# Side-chain swaps in a minibinder against a BppU N-terminal domain protein

The site on this target, a BppU N-terminal domain-containing protein from Caudoviricetes, posed a mixed chemical problem: strand edges offered backbone hydrogen bonds, while nonpolar side chains lay among amides and charged groups. All structures and binding outcomes here were predicted from models of the complex, not measured.

Target sequence: MISQYWRNQIPAKPLSIQVKDQSGNDSNLSGYDEINVQMVGSNNEIMDLTGSTVISTNKNIGKIQFVWPTDRSLFDRTGDYVLQLQLSGTGKLDFTSTHTIRVRELGRVGRGDVYNR

Starting binder, 87 residues: MSEEVIELSYKPSKSGEEVIRNYIALPLRYYWQLKRGLMSKEAAQYNYDWAERFLRRAEEQPEKYSPRLLRRARRLFRRLKREIESQ

Predicted starting complex, target first:
């Protein structure tokens, strides 16, 4: 699954994430003290996510939400961005698989031709 | 309106050695991204402060972790700190 956004969009809806173990079951992440999001931009930049929030209150069933910054867009470039979780605690540091976010230019309005509307 | 949910997987580290190797890999990645201009000083400082706290907690339990690996992880964190300060 690929999430899609427009360049310069400030998404209003949090990104909902379900973490699974290797058997496909909902992971119990209670053993981790902090869950952080890392995002790599389309130019391979590790992005500054200042203003975002990670909600991990349901981490015991592997549910995480990423709340976008409300005062700026993270998407100043088109292309594929990569999201990954970092799971940390005393004596623990683990990483999830990645998720692709595709950012598109807000294009001309039309039925697939060159016309603007 | 159905809610779209992203699924991610992970494989937990099974040993203290695997954990500390992740504390070696992390400052290496940030150091090179910082050197290449692909990570801001501010982002590197935030991630350093966050990760260094957990390395410190591991160092406080030396009976659980290889002292050699802990020293290697700490040296890499110090190198990252020096690079951050030079930016």
């Amino acid at each position: 699954m690929i999430s899609q956004y427009w360049r310069n969009q400030i998404p209003a809806k949090p990104l909902s994430i379900q973490v699974k173990d290797q058997s496909g079951n909902d992971s119990n992440l209670s053993g981790y003290d902090e869950i952080n999001v890392q995002m790599v931009g389309s130019n391979n930049e590790i992005m500054d996510l200042t203003g975002s929030t990670v909600i991990s209150t349901n981490k015991n069933i592997g549910k995480i939400q990423f709340v976008w910054p409300t005062d700026r867009s993270l998407f100043d470039r088109t292309g594929d961005y990569v999201l990954q979780l970092q799971l940390s605690g005393t004596g623990k540091l683990d990483f999830t698989s990645t998720h692709t976010i595709r950012v598109r230019e807000l294009g001309r309005v039309g039925r697939g031709d060159v016309y603007n509307r | 309106m159905s809610e779209e949910v992203i699924e991610l997987s992970y494989k937990p580290s099974k040993s203290g050695e695997e954990v500390i190797r992740n504390y070696i890999a992390l400052p290496l990645r940030y150091y090179w991204q910082l050197k290449r201009g692909l990570m801001s000083k501010e982002a590197a400082q935030y991630n350093y402060d966050w990760a260094e706290r957990f390395l410190r907690r591991a160092e406080e339990q030396p009976e659980k972790y290889s002292p050699r690996l802990l020293r290697r992880a700490r040296r890499l964190f110090r190198r990252l700190k020096r690079e951050i300060e030079s930016q």

The binder met the target with one strand, two helices and adjoining loops.

## 1. I6V + L38F

Binder strand residue I6 lay against target M1, L15, I17 and H99; binder loop residue L38 touched target E45 and paired backbones with I46. Checked in silico, I6V + L38F looked like a large downgrade and was discarded. V6 and F38 kept the same partners, so the contacts did not explain the loss.

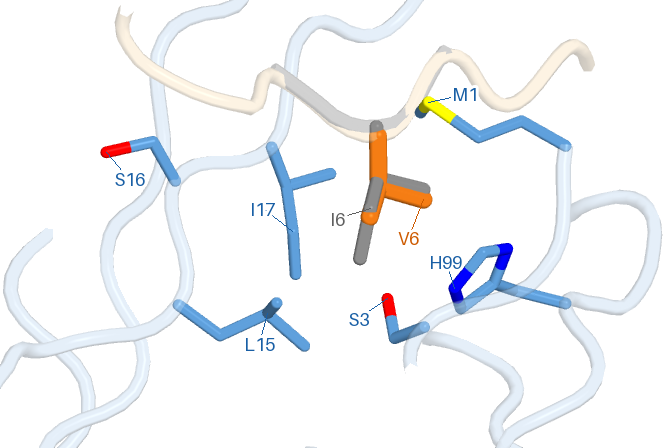
I6V, old side chain gray and new orange, with target M1, L15, I17 and H99 in blue. Here and below, any dashes link polar atoms that lie close in one sampled model; the text counts only contacts that most of the models share.

## 2. R29E

R29, in the binder's first helix, hydrogen-bonded to target Q38. When R29E was modeled, the complex was greatly destabilized, and the swap was dropped. No reliable placement emerged. Glutamate, shorter and oppositely charged, probably could not stand in for arginine's reach or hydrogen-bond donors.

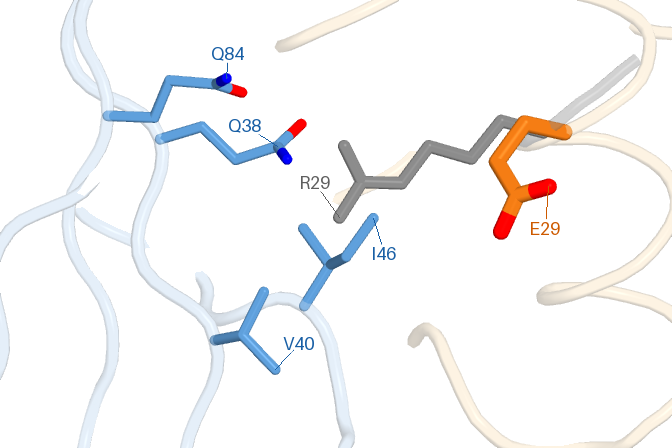
R29E with target Q38, V40, I46 and Q84.

## 3. V19R

Binder V19, also in the first helix, rested against target G91 and K92. Predicted binding strength for V19R seemed far lower than for the running best, so valine stayed. The model gave no trustworthy arrangement; a bulky cation may have been hard to accommodate beside target K92.

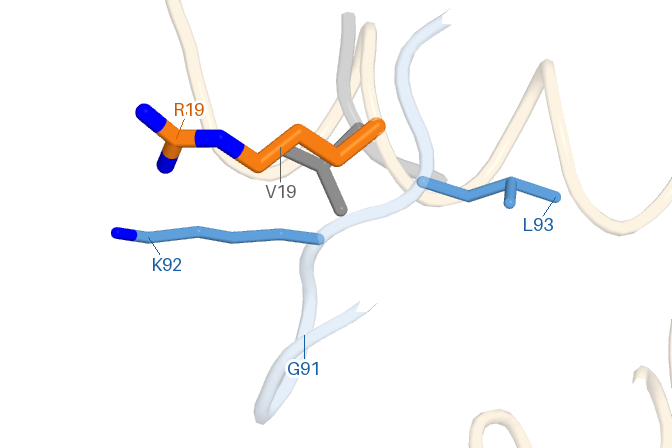
V19R with target G91, K92 and L93.

## 4. V5T + L26P

Binder loop residue V5 covered target S16, I17 and Q18, while first-helix L26 grazed target L93 and F95. The V5T + L26P variant was dropped, being predicted to bind far worse. T5 kept its partners, but P26 made no lasting contact, and binder Y30 and L38 each lost hydrogen bonding. Proline may have distorted the helix, although neither swap was isolated.

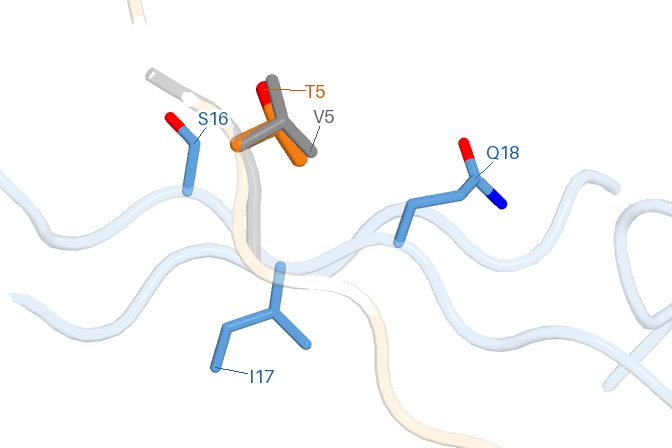
V5T with target S16, I17 and Q18.

## 5. L8S + S13T

Binder strand residue L8 nestled among target I17, L85, T96, T98 and H99; loop residue S13 hydrogen-bonded to target D94. Computation placed L8S + S13T far below the running best, which stood. T13 still held D94, whereas S8 exchanged packing for hydrogen bonds to target T96 and S97. Lost nonpolar burial was a plausible cause.

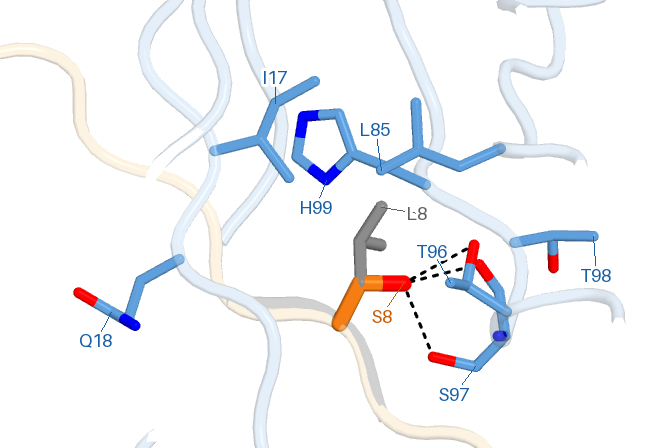
L8S with target I17, L85, T96 and S97.

## 6. L8T + V19S

Binder L8 occupied the patch around target I17 and L85, and binder V19 met target G91 and K92. Were the binder to take on L8T + V19S, the expected result would be weaker binding, so neither was kept. T8 packed only against target T96, while S19 hydrogen-bonded to the target backbone at G91 and L93. Those bonds may not have repaid the lost packing.

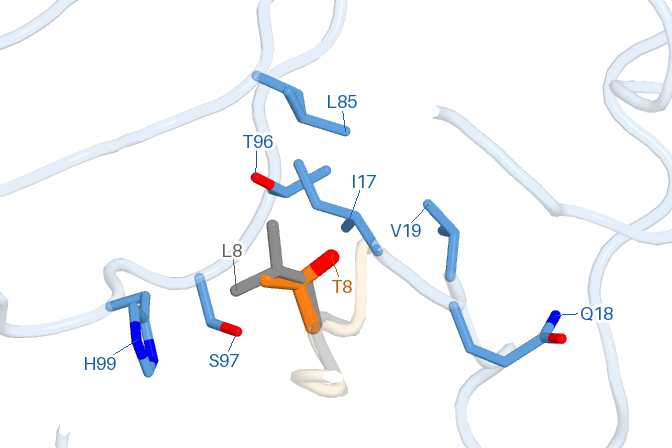
L8T with target I17, L85, T96 and H99.

## 7. E4Y + W50S

Binder loop residue E4 touched target M1, and W50, in the second helix, spanned target N36, Q86, S88 and L93. In silico, E4Y + W50S looked like an upgrade and became the running best. Y4 still touched M1, S50 hydrogen-bonded to target E34 and N36, and binder L26 settled against target L93. A small hydroxyl may have suited these polar neighbors better than an indole, but either swap could have been responsible.

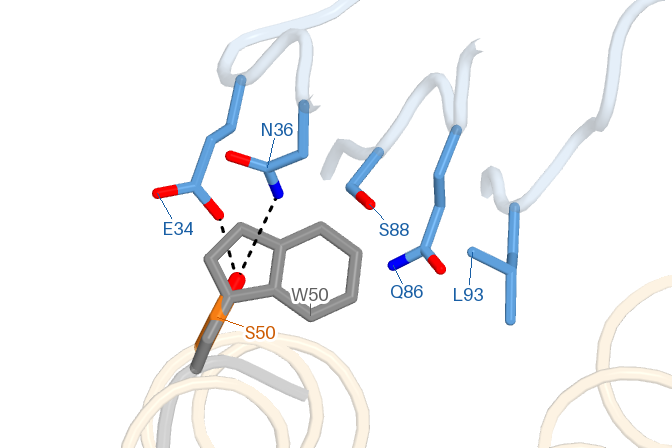
W50S with target E34, N36, Q86, S88 and L93.

## 8. Y10V

Binder strand residue Y10 contacted target V19, L29, Y32, L87 and T96. Modeling Y10V strongly destabilized the complex, and tyrosine stayed. V10 preserved backbone pairing with target K20, but its side chain reached only V19 and L87. The smaller footprint may have mattered in this particular binder.

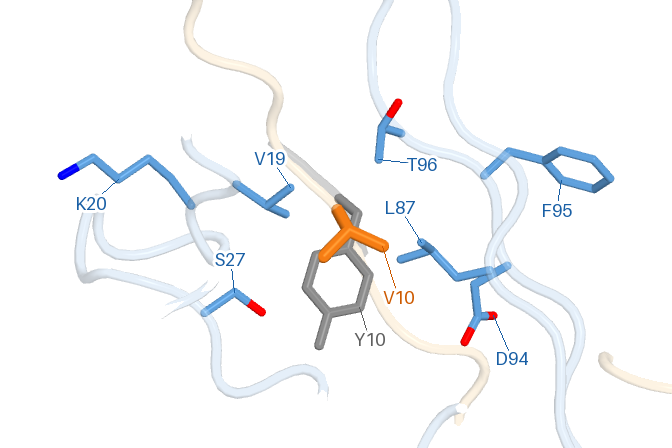
Y10V with target V19, K20, L87 and T96.

## 9. Y4T + L8Q

Binder Y4 touched target M1, and L8 lay against target I17, L85, T96 and T98. Computed binding for Y4T + L8Q seemed much weaker than for the running best, and both were discarded. T4 retained M1. Q8 hydrogen-bonded to target T96 and the backbone of L83 and S97, but left L85 and T98. Polar bonds again appeared a poor substitute for leucine's packing, though the swap was not isolated.

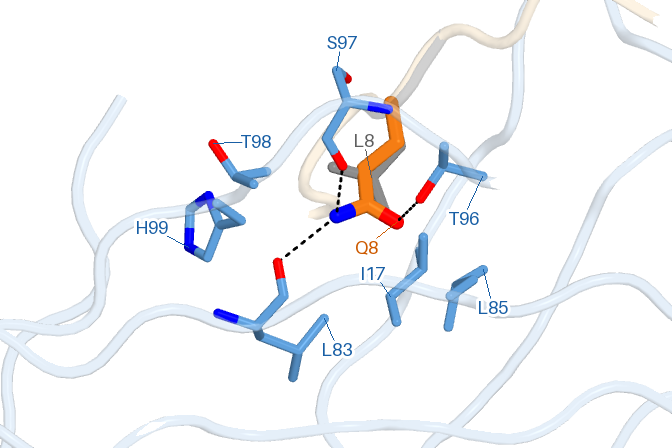
L8Q with target I17, L83, L85, T96 and S97.

## 10. K11M + P12K

In the loop after the binder's strand, K11 leaned on target Q22 and P12 brushed target Y32 and D94. The K11M + P12K variant was rejected, with far poorer predicted binding. Both positions kept their contacts, leaving the result unexplained; removing proline might have loosened the loop.

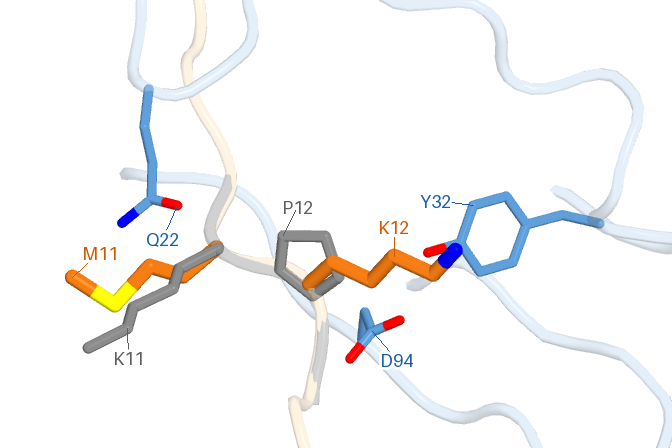
K11M + P12K with target Q22, Y32 and D94.

## 11. E3Q

Binder loop residue E3 formed a salt bridge with target K13. The prediction put E3Q far below the running best, so glutamate stayed. Q3 still touched K13 and hydrogen-bonded to target S16, while binder Y4 moved from target M1 to Q4, Y5 and S16. Losing the charge pair probably contributed, perhaps along with this rearrangement.

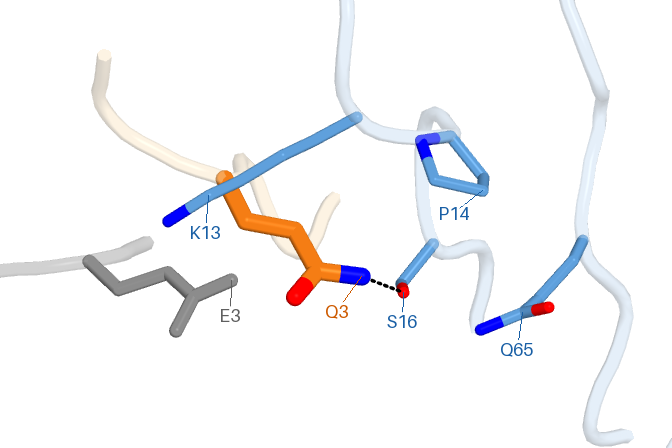
E3Q, with the old binder overlaid on the new pose, beside target K13 and S16.

## 12. E42R

E42, in the binder's second helix, had no persistent target partner. With E42R, the binder would be expected to bind better, and the swap was carried forward. R42 formed a salt bridge with target D48 and both touched and hydrogen-bonded to T50. Reversing the charge near D48 apparently outweighed the proximity of positively charged target R72.

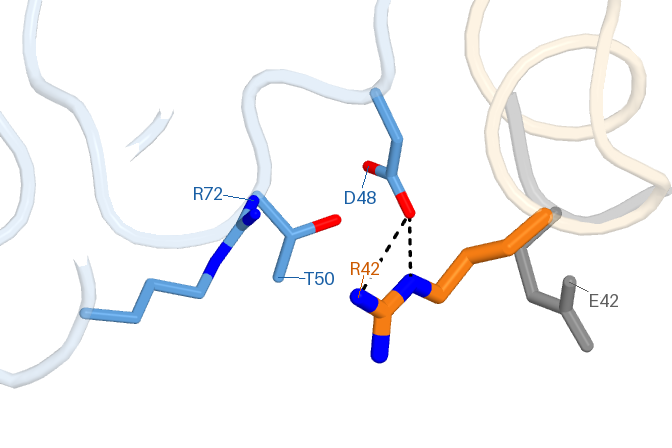
E42R with target D48, T50 and R72.

## 13. Y10V

With R42 in place, binder Y10 contacted target V19, S27, L29, Y32, L87 and T96. Checked computationally, Y10V looked like a wash and was not adopted. V10 again packed against only V19 and L87. The contacts did not explain the difference from trial 8, and the ring's value may have depended on the rest of the binder.

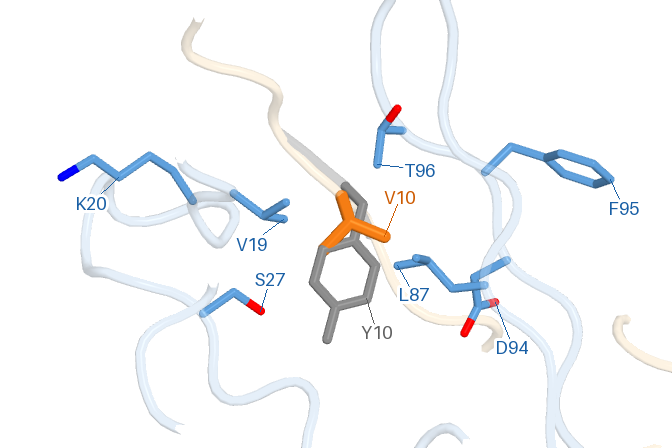
Y10V beside target V19, S27, L87 and T96.

## 14. L8F + R29E

Binder L8 touched target I17, L85 and T96, and R29 now lay against target I46. When L8F + R29E was modeled, the complex was heavily destabilized, and the pair was dropped. F8 additionally reached target L83, S97, T98 and H99. E29 had no stable partner, and binder Q33 and N47 lost hydrogen bonds to target N44 and Q38, respectively. Trial 2 made R29E the likelier cause.

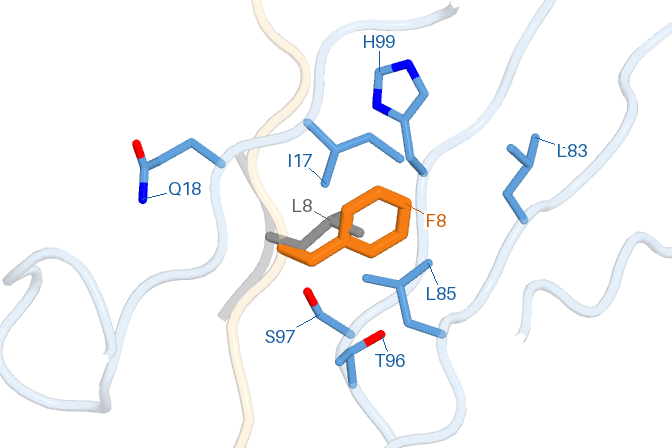
L8F with target I17, L83, L85 and H99.

## 15. L8F

This swap alone replaced binder L8, which sat against target I17, L85 and T96. Predicted binding for L8F seemed about level with the running best, and leucine stayed. F8 made the same broad contacts as before, while binder I6 lost target I17, possibly offsetting them. The patch apparently tolerated a larger nonpolar group, further implicating R29E in trial 14.

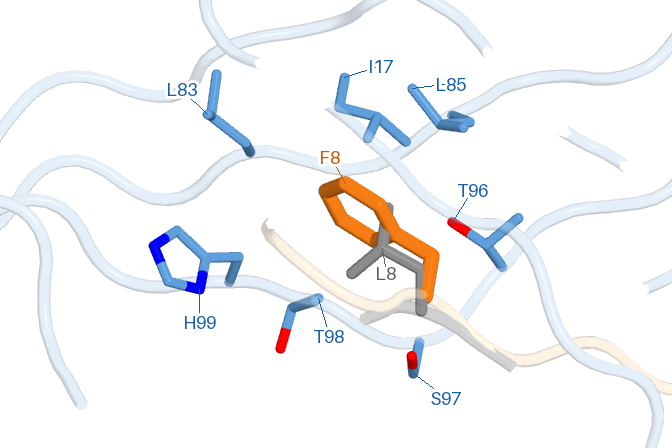
L8F with target I17, L85, T96 and T98.

## 16. R57S + A58V

In the binder's second helix, R57 formed a salt bridge with target D33 and hydrogen-bonded to T90; A58 had no consistent contact. The R57S + A58V variant was kept, being predicted to bind better. S57 gave up the salt bridge but still touched T90 and hydrogen-bonded to the backbone of target G91, which V58 grazed. A closer fit to this target loop may have helped, though neither swap could be credited alone.

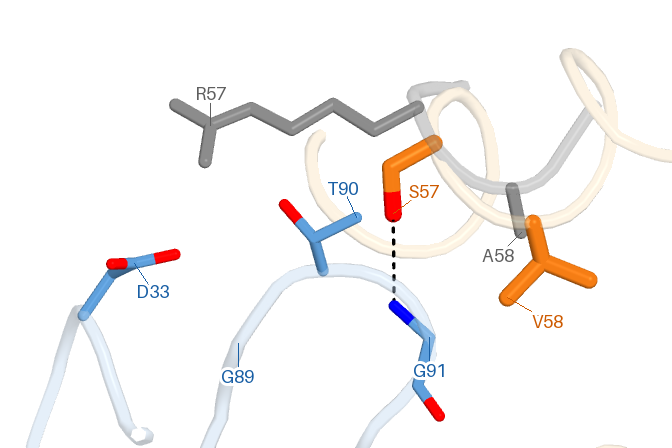
R57S + A58V with target D33, G89, T90 and G91.

## The final design and the target's preferences

The overall best carried E4Y + E42R + W50S + R57S + A58V. It was predicted to bind far better than the start, with a confidently modeled interface.

Final sequence: MSEYVIELSYKPSKSGEEVIRNYIALPLRYYWQLKRGLMSKRAAQYNYDSAERFLRSVEEQPEKYSPRLLRRARRLFRRLKREIESQ

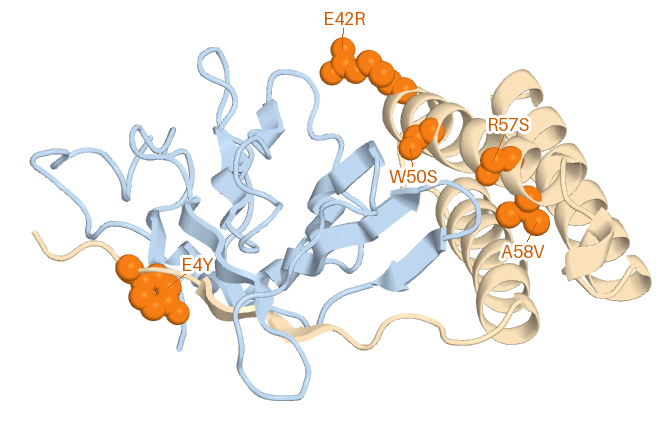
The final complex, target pale blue and binder pale orange, with side chains changed from the start as orange spheres.

The predictions favored a binder strand whose backbone paired with target S16, Q18, K20 and S97, and whose I6, L8 and Y10 covered nonpolar surface. Position 8 accepted leucine or phenylalanine, whereas every polar replacement, each accompanied by another swap, fared worse. Tyrosine was the safer choice at 10, although valine matched it once.

Along the first helix, the favored design set N22, Y23 and L26 against target L93, and R29, Y30 and Q33 against target I46. The second helix supplied mostly polar partners: arginine at 42 for target D48, R53 for target E34, and serines at 50 and 57, whose support came only from paired swaps.

The predictions argued against neutralizing binder E3, placing an acid at 29 or introducing arginine at 19. Less directly, they discouraged proline at 26 and the pairs I6V + L38F and K11M + P12K.